# Side-chain swaps in a minibinder against prophage CP4-57 integrase

The target is the prophage CP4-57 integrase from Erwiniaceae, possibly a single domain of it. Its site is a face of strands with adjoining loops and a little helix, where arginines and lysines lie among hydrophobic and small polar residues.

Target sequence: MARQTKPLNNTEVKNAKVAGRALVLYDGDALELQVTPGGSKLWRFRYYKPFTRKRAMISFGSYPSVSLSEPRQNRESARALLSKDVNPQEH

Starting minibinder, which meets the site with two helices: MMSRAEAELRADILEQVMEELEQEIDEAQRRGPGGEEIADELVDVYWDIEEQFEELVEILEEQ

Here is the predicted structure of the unmutated complex.
């Protein structure tokens, strides 16, 4: 399945590697891990800005300096702000 | 109908564009409020580019 249907686990994050192309792994609820051909693993959160509805994306840092649990906490915080119509980038 | 060679070339191009956009978005966001509008426009383009890239990767995986 090209699109995964379950949250990531630590083993999948640790072992994620490209075979020549960038790939994106999805943890659900807009949290992603981008794996670049150079081997970098970047946590990203995608959302729509309140009111303007512009597409937005913010970084939660790099794996392994930032583990899987930390961006999940950041995701929860960002989603809570969005539920209050607050843009996480400005908070 | 897109050939494998055409899909690979386009995927290579889009991947490079994505890498460049990622750097530009990061730089714009670090500028603070003045860079936010620039970053917003770049992020919007990046979403579109990434969707096209993912479609090409799916085509290549079918082959």
């Amino acid at each position: 399945m090209a699109r995964q249907t379950k949250p990531l686990n630590n083993t999948e994050v640790k072992n994620a590697k490209v075979a020549g192309r960038a790939l994106v792994l999805y943890d659900g609820d807009a949290l992603e891990l981008q794996v670049t051909p150079g081997g970098s693993k970047l946590w990203r959160f995608r959302y729509y800005k309140p009111f303007t509805r512009k597409r937005a994306m913010i970084s939660f840092g790099s794996y392994p300096s930032v583990s899987l649990s930390e961006p999940r906490q950041n995701r929860e915080s960002a989603r809570a702000l969005l539920s209050k119509d607050v843009n996480p980038q400005e908070h | 109908m897109m050939s494998r060679a055409e899909a690979e070339l386009r995927a290579d191009i889009l991947e490079q564009v994505m890498e460049e956009l990622e750097q530009e978005i990061d730089e714009a966001q670090r500028r603070g409020p003045g860079g936010e509008e620039i970053a917003d426009e770049l992020v919007d383009v990046y979403w579109d580019i990434e969707e096209q890239f993912e479609e090409l990767v799916e085509i290549l995986e079918e082959q």

All structures and binding effects here are computed, and none has been measured. Each step applies swaps to the parent, the best design so far. Swapped residues always belong to the binder.

## The basic face and the loops beside it

Step 1 puts tryptophan in place of Asp12 on helix 1, and tyrosine in place of both Trp47 and Glu50 on helix 2. Asp12 forms a salt bridge with target Arg21, Glu50 pairs with target Arg44 and Arg46, and Trp47 lies against target Arg46, Tyr48 and Arg55. Predicted affinity falls sharply. The binder cannot be placed reliably, perhaps because it gives up both complementary charges and a broad ring on a basic surface.

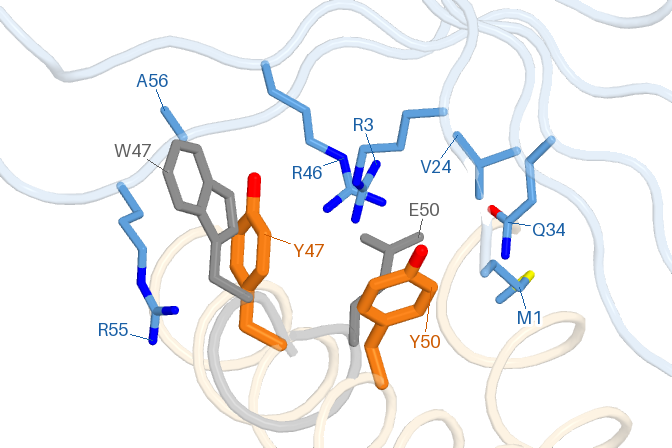
Tyrosines in place of Trp47 and Glu50 near target Arg46 and Arg55, with old side chains gray, new ones orange and target residues blue. Only one of the repeated predictions is pictured each time, with dashes for its possible hydrogen bonds; a bond that most other predictions lack is treated as absent in the text.

Step 2 tries arginine in place of Phe53, which rests on the target's Arg21–Ala22 loop, and tyrosine in place of Val57, which grazes Arg21. Predicted binding is essentially unchanged. Tyr57 lies against target Arg21 and hydrogen-bonds to the Ala22 backbone, while Arg53 makes little contact, so gain and loss may cancel. The parent stays.

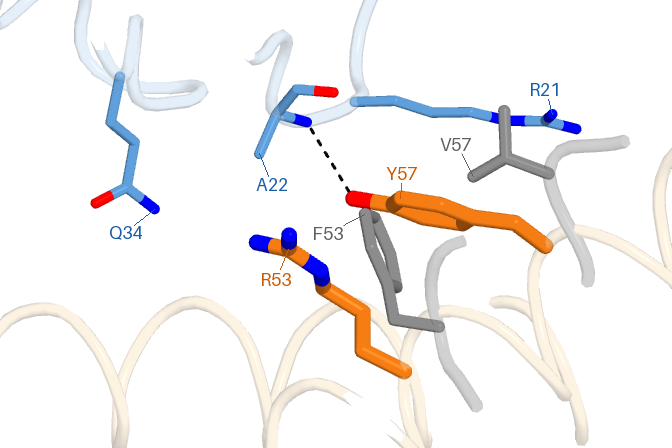
Arginine in place of Phe53 and tyrosine in place of Val57, beside target Arg21, Ala22 and Gln34.

Step 3 brings isoleucine in place of Glu15 and arginine in place of Gln29, both on helix 1. Glu15 contacts target Arg21, Ala22 and Pro37, and Gln29 hydrogen-bonds to the target Met57 backbone. The pair is predicted to be harmless but is not kept. Ile15 meets target Ala22, Gln34, Thr36 and Pro37, while Arg29 retains the backbone bond and reaches target Gln89. Contacts lost elsewhere may offset these.

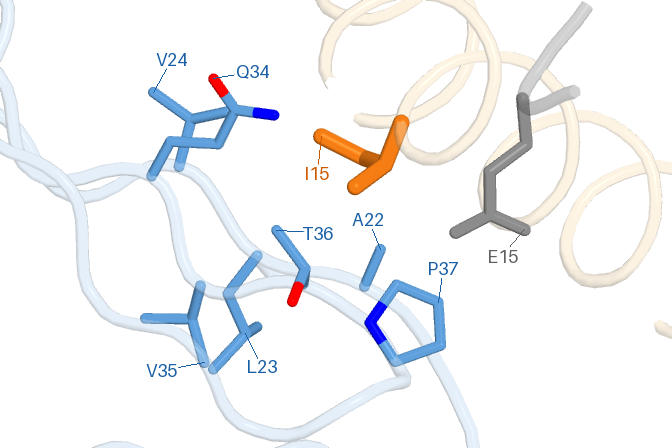
Isoleucine in place of Glu15, near target Ala22, Gln34, Thr36 and Pro37.

Step 4 sets isoleucine in place of Leu60, which skims target Arg21, and aspartate in place of Glu61, which has no lasting partner. Predicted affinity holds level, and the parent remains. Neither conservative swap alters the contacts at this end of helix 2.

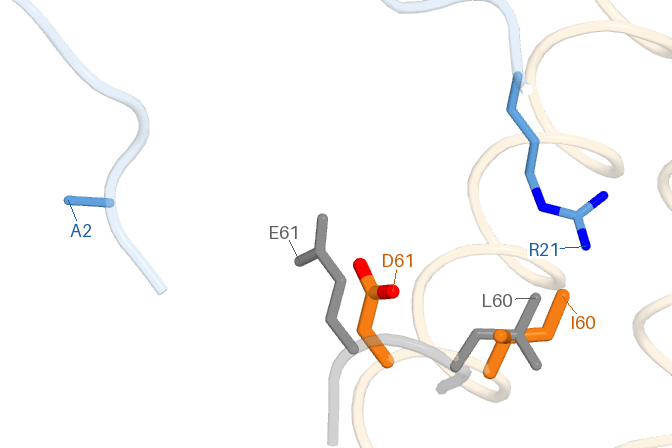
Isoleucine in place of Leu60 and aspartate in place of Glu61, with target Ala2 and Arg21.

Step 5 combines tyrosine in place of both Gln29 and Glu36 with leucine in place of the unengaged Glu61. Gln29 bonds to the target Met57 backbone, and Glu36, on helix 2, sits near the like charge of target Glu90. Predicted binding is reduced. No dependable pose emerges, so contacts cannot show which swap is responsible.

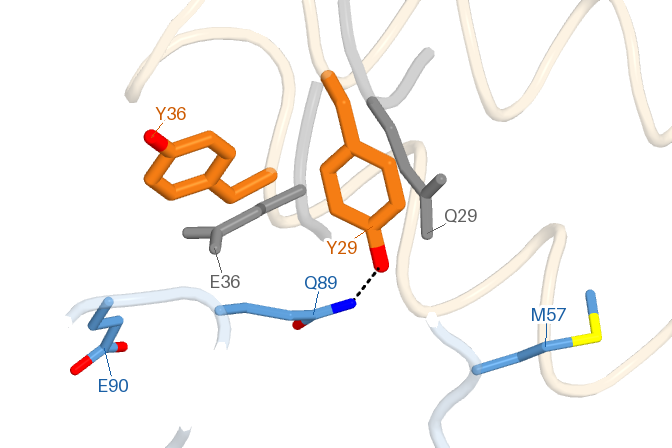
Tyrosines in place of Gln29 and Glu36, with target Met57, Gln89 and Glu90.

## The central strands and their borders

Step 6 puts methionine in place of Glu22 and arginine in place of Phe53. Glu22, on helix 1, hydrogen-bonds to target Gln34 and pairs with Arg44, while Phe53 covers target Arg21 and Ala22. Predicted affinity rises, and this design becomes the parent. Met22 settles against target Leu23 and Gln34, and Arg53 bonds to the target Arg21 backbone. Nonpolar packing may suit position 22 better than an exposed salt bridge, although neither swap is tested alone.

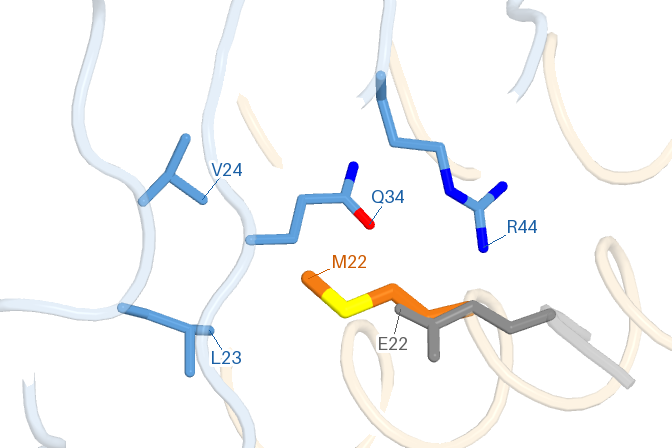
Methionine in place of Glu22, near target Leu23, Gln34 and Arg44.

Step 7 has glycine in place of Gln29, still bonded to target Met57, and tyrosine in place of Glu36, which brushes target Gln89. The swaps are predicted to weaken binding. Neither new residue holds a contact, and packing against target Leu23 disappears. The lost hydrogen bond and glycine's tendency to loosen helices are plausible causes.

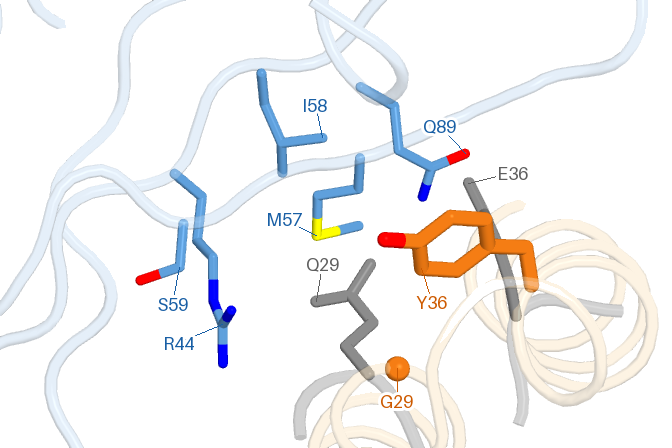
Glycine in place of Gln29 and tyrosine in place of Glu36, with target Met57 and Gln89.

Step 8 introduces phenylalanine in place of Tyr46, glutamate in place of Arg53 and arginine in place of Glu58, all on helix 2. Tyr46 bonds to target Gln34 and leans on Met57, Arg53 bonds to target Arg21, and Glu58 just reaches target Ala2. Predicted binding is about the same, and nothing is carried forward. Phe46 still meets target Met57, suggesting that the tyrosine hydroxyl is dispensable. The other new residues make little or no contact.

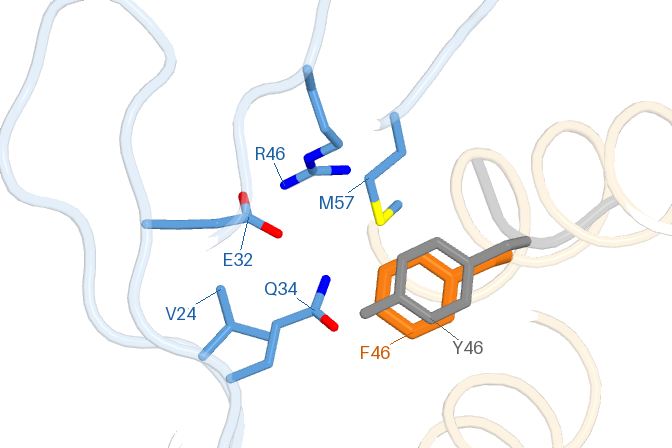
Phenylalanine in place of Tyr46, near target Gln34 and Met57.

Step 9 tries tyrosine in place of Asp26, a helix 1 residue grazing target Arg44, and histidine in place of Glu54, which hydrogen-bonds to the target's Tyr26. Predicted affinity hardly moves, leaving the parent as it is. In a shifted pose, the new tyrosine covers target Ser59, Phe60 and Gly61, but His54 has no partner, possibly an even trade.

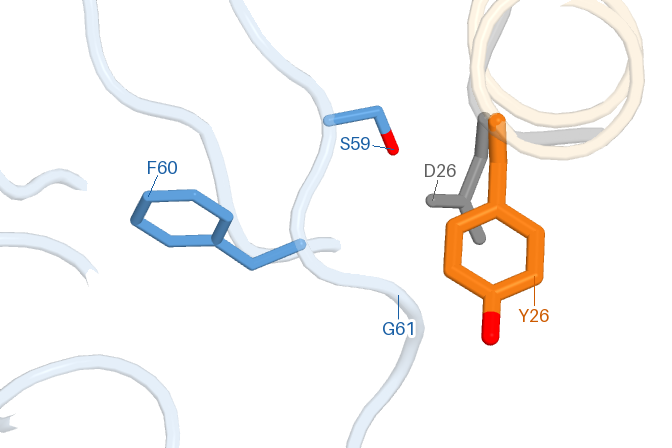
Tyrosine in place of Asp26 by target Ser59, Phe60 and Gly61, with the old binder overlaid on the new pose.

Step 10 puts glutamine in place of Asp26, tyrosine in place of Val57 and aspartate in place of Glu61. Asp26 skims target Arg44, Val57 rests against target Arg21, and Glu61 is free. Predicted binding is improved, and all three swaps enter the parent. The pose shifts, with Gln26 bonding to target Ser59 and Met22 moving onto target Leu42 and Met57. Tyr57 lies along target Arg21 and Ala22 and bonds to the latter's backbone, while Asp61 takes over the Arg21 salt bridge from binder Asp12. Tyr57 and Asp61 each featured in a neutral step earlier, so any benefit from them probably depends on context.

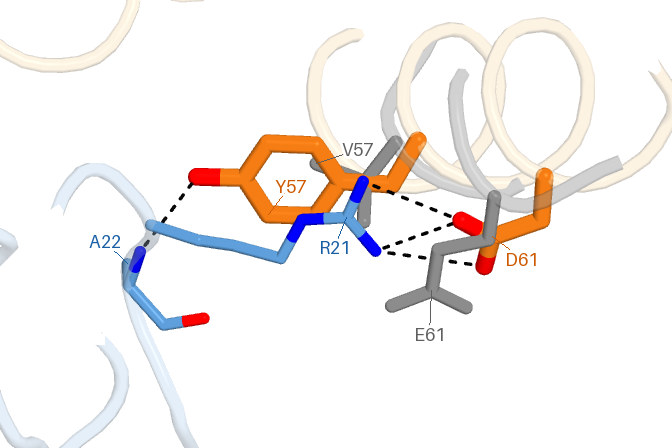
Tyrosine in place of Val57 and aspartate in place of Glu61 by target Arg21 and Ala22, with the old binder overlaid on the new pose.

Step 11 uses glutamate in place of Met22, arginine in place of Gln26 and serine in place of Asp48. Met22 contacts target Leu42 and Met57, Gln26 bonds to target Ser59, and Asp48 pairs with target Arg55. Predicted affinity falls. Glu22 and Arg26 make only glancing contacts, and Ser48 offers a hydrogen bond instead of a salt bridge. Poorer packing and charge pairing may both contribute.

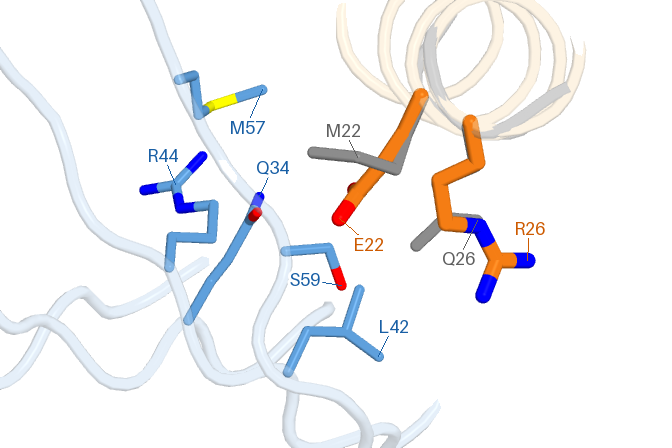
Glutamate in place of Met22 and arginine in place of Gln26, near target Leu42, Met57 and Ser59.

## The target's Arg21 loop and the charged rim

Step 12 sets tryptophan in place of Glu15, glutamine in place of Arg53 and glutamate in place of Asp61. Glu15 meets target Pro37, Arg53 brushes target Ala22, Val24 and Gln34, and Asp61 pairs with target Arg21. The set is predicted to be very harmful. Trp15 spreads over target Ala22, Gln34, Thr36 and Pro37, yet Gln53 contributes little contact and Glu61 loses the salt bridge. The added surface apparently cannot compensate.

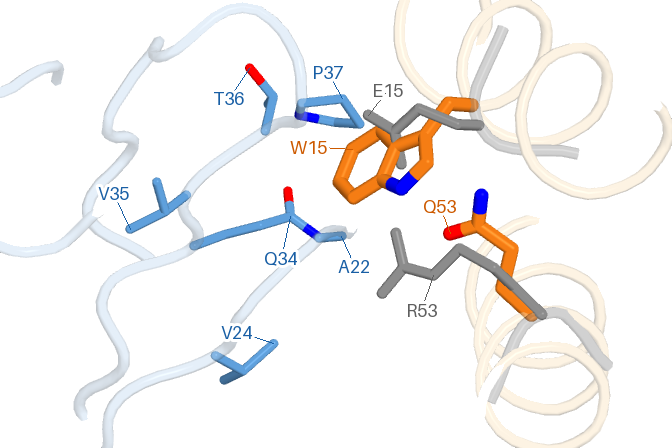
Tryptophan in place of Glu15 and glutamine in place of Arg53, with target Ala22, Gln34, Thr36 and Pro37.

Step 13 puts tyrosine in place of Asp44, which holds target Arg55 through a salt bridge and a backbone hydrogen bond, and phenylalanine in place of Arg53, lightly engaged around target Ala22. Predicted binding is greatly reduced. The binder's placement becomes uncertain, and removal of an acid facing Arg55 is one possible cause.

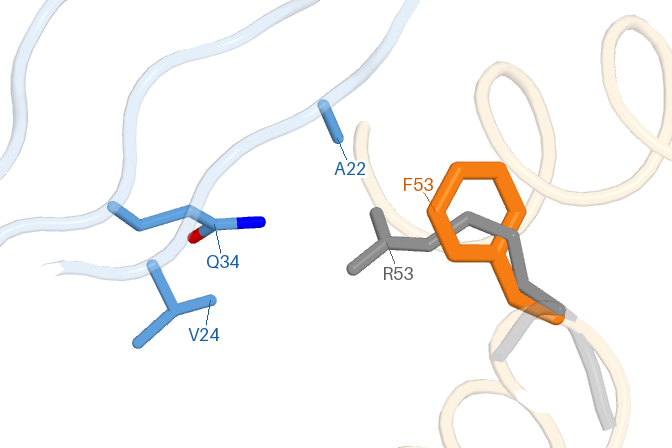
Phenylalanine in place of Arg53 near target Ala22, Val24 and Gln34, with the variant overlaid on the parent's pose.

Step 14 pairs leucine in place of Glu36 with asparagine in place of Arg53. Glu36, though near target Glu90, now bridges to target Lys49 and bonds to Asn87, while Arg53 skims target Ala22. Predicted affinity falls steeply. Leu36 only grazes target Gln89, Asn53 has no stable contact, and binder Tyr57 lets go of target Ala22. The interface seems to loosen at both ends.

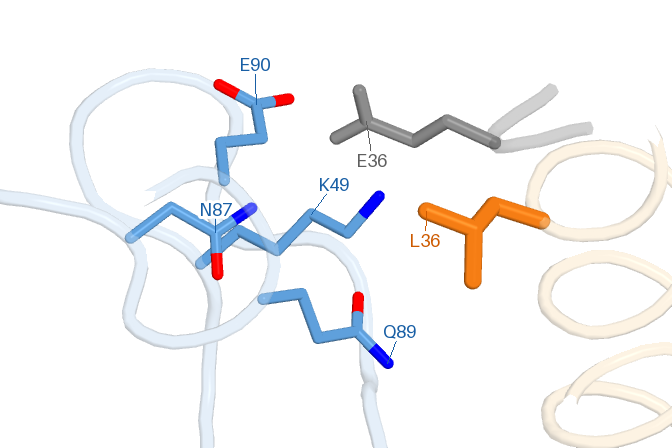
Leucine in place of Glu36, with target Lys49, Asn87, Gln89 and Glu90.

Step 15 tries arginine in place of Leu9, which has no steady partner, and phenylalanine in place of Tyr57, which engages target Arg21 and Ala22. This is predicted to weaken binding. Arg9 stays unengaged, while Phe57 keeps target Arg21 but loses both packing and hydrogen bonding with Ala22. The missing hydroxyl is the likelier cause.

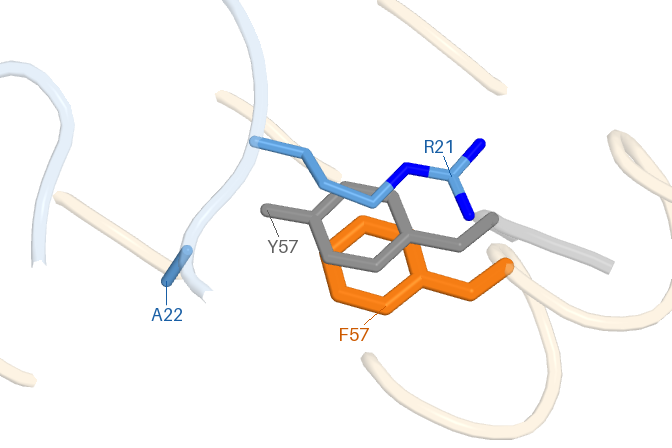
Phenylalanine in place of Tyr57, beside target Arg21 and Ala22.

## Around target Met57 and Thr36

Step 16 puts phenylalanine in place of Met22, which lies on target Leu42 and Met57, and histidine in place of Tyr46, which touches target Met57 and bonds to Gln34 and Arg44. Predicted affinity rises markedly, making this the parent. Both new residues retain the nonpolar contacts, His46 lacks the hydrogen bonds, and binder Glu19 now meets target Thr36. A rigid ring at 22 and a smaller one at 46 may fit better together, though the contacts alone do not explain so large a gain.

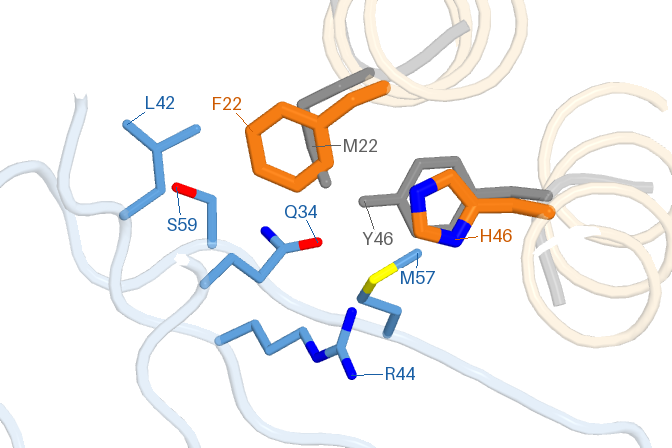
Phenylalanine in place of Met22 and histidine in place of Tyr46, with target Gln34, Leu42, Arg44 and Met57.

Step 17 brings asparagine in place of Glu19, which rests on target Thr36, and glutamine in place of Asp61, the partner of target Arg21. Predicted binding is much reduced. Asn19 scarcely reaches the target, Gln61 is unengaged, and binder Arg53 and Tyr57 lose packing against target Ala22. Removing two acids probably suits this basic site poorly.

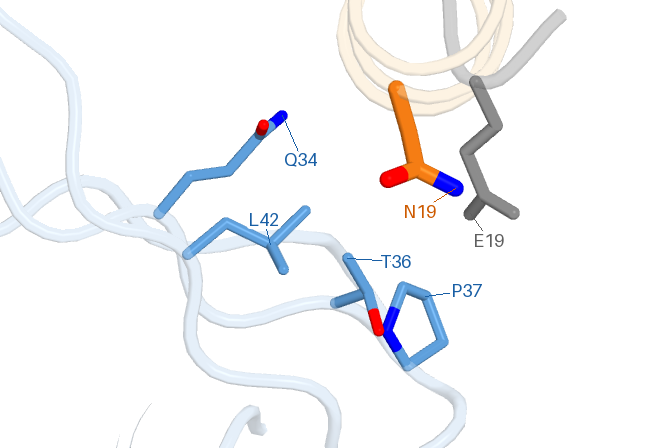
Asparagine in place of Glu19, near target Gln34 and Thr36.

Step 18 restores tyrosine in place of His46, which contacts target Met57, and adds leucine in place of Gln52 and threonine in place of Leu56, neither of which has a steady target partner. The combination is predicted to be strongly harmful. Tyr46 regains its bonds to target Gln34 and Arg44, and the other two remain unengaged, but packing against target Ala22 is lost. Tyrosine may fit poorly alongside binder Phe22, or the branched threonine may disturb helix 2.

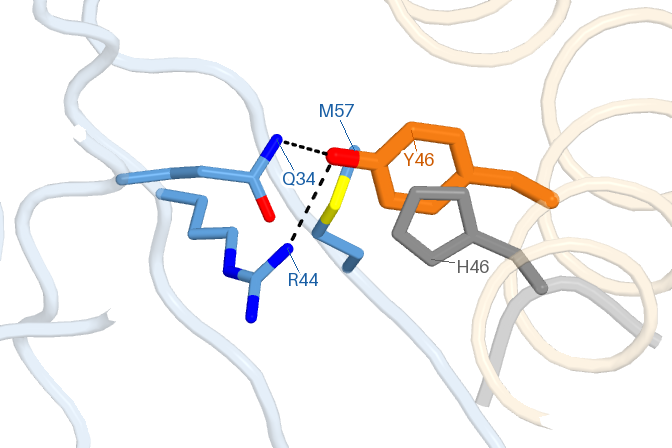
Tyrosine in place of His46, with target Gln34, Arg44 and Met57.

## The whole interface

The best design overall comes from step 16 and carries Phe22, Gln26, His46, Arg53, Tyr57 and Asp61. Its predicted binding is far stronger than that of the starting design, and its interface is modelled with confidence.

Final sequence: MMSRAEAELRADILEQVMEELFQEIQEAQRRGPGGEEIADELVDVHWDIEEQREELYEILDEQ

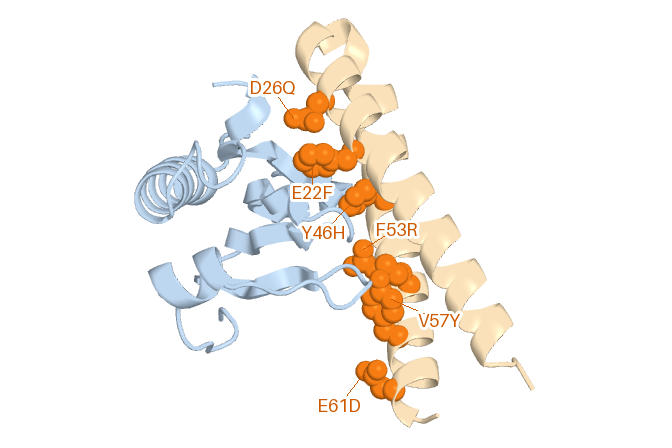
The final complex, with the target pale blue, the binder pale orange and side chains that differ from the start as orange spheres.

The predictions favor a nonpolar center surrounded by acids, although swaps made in groups leave individual contributions uncertain. At the center, binder Phe22, Val43 and His46 gather on target Met57, with Phe22 also covering Leu42. Around them, binder Glu36 and Asp40 pair with target Lys49, binder Asp44 and Asp48 with target Arg55, and binder Glu50 with target Arg44 and Arg46. Binder Trp47 lies against target arginines, and position 29 supplies a hydrogen bond to the target Met57 backbone. At the target's Arg21–Ala22 loop, the favored binder residues are arginine at 53, tyrosine at 57 and aspartate at 61.

The predictions disfavor combinations that strip acids from positions 36, 44, 48, 50 or 61, return glutamate to 22, or remove the hydroxyl at 57. Extra contact from a bulky residue at 15 or 26, or extra hydrogen bonds at 46, brings no predicted gain in the combinations tried, so a new contact is best judged alongside what the rest of the interface gives up.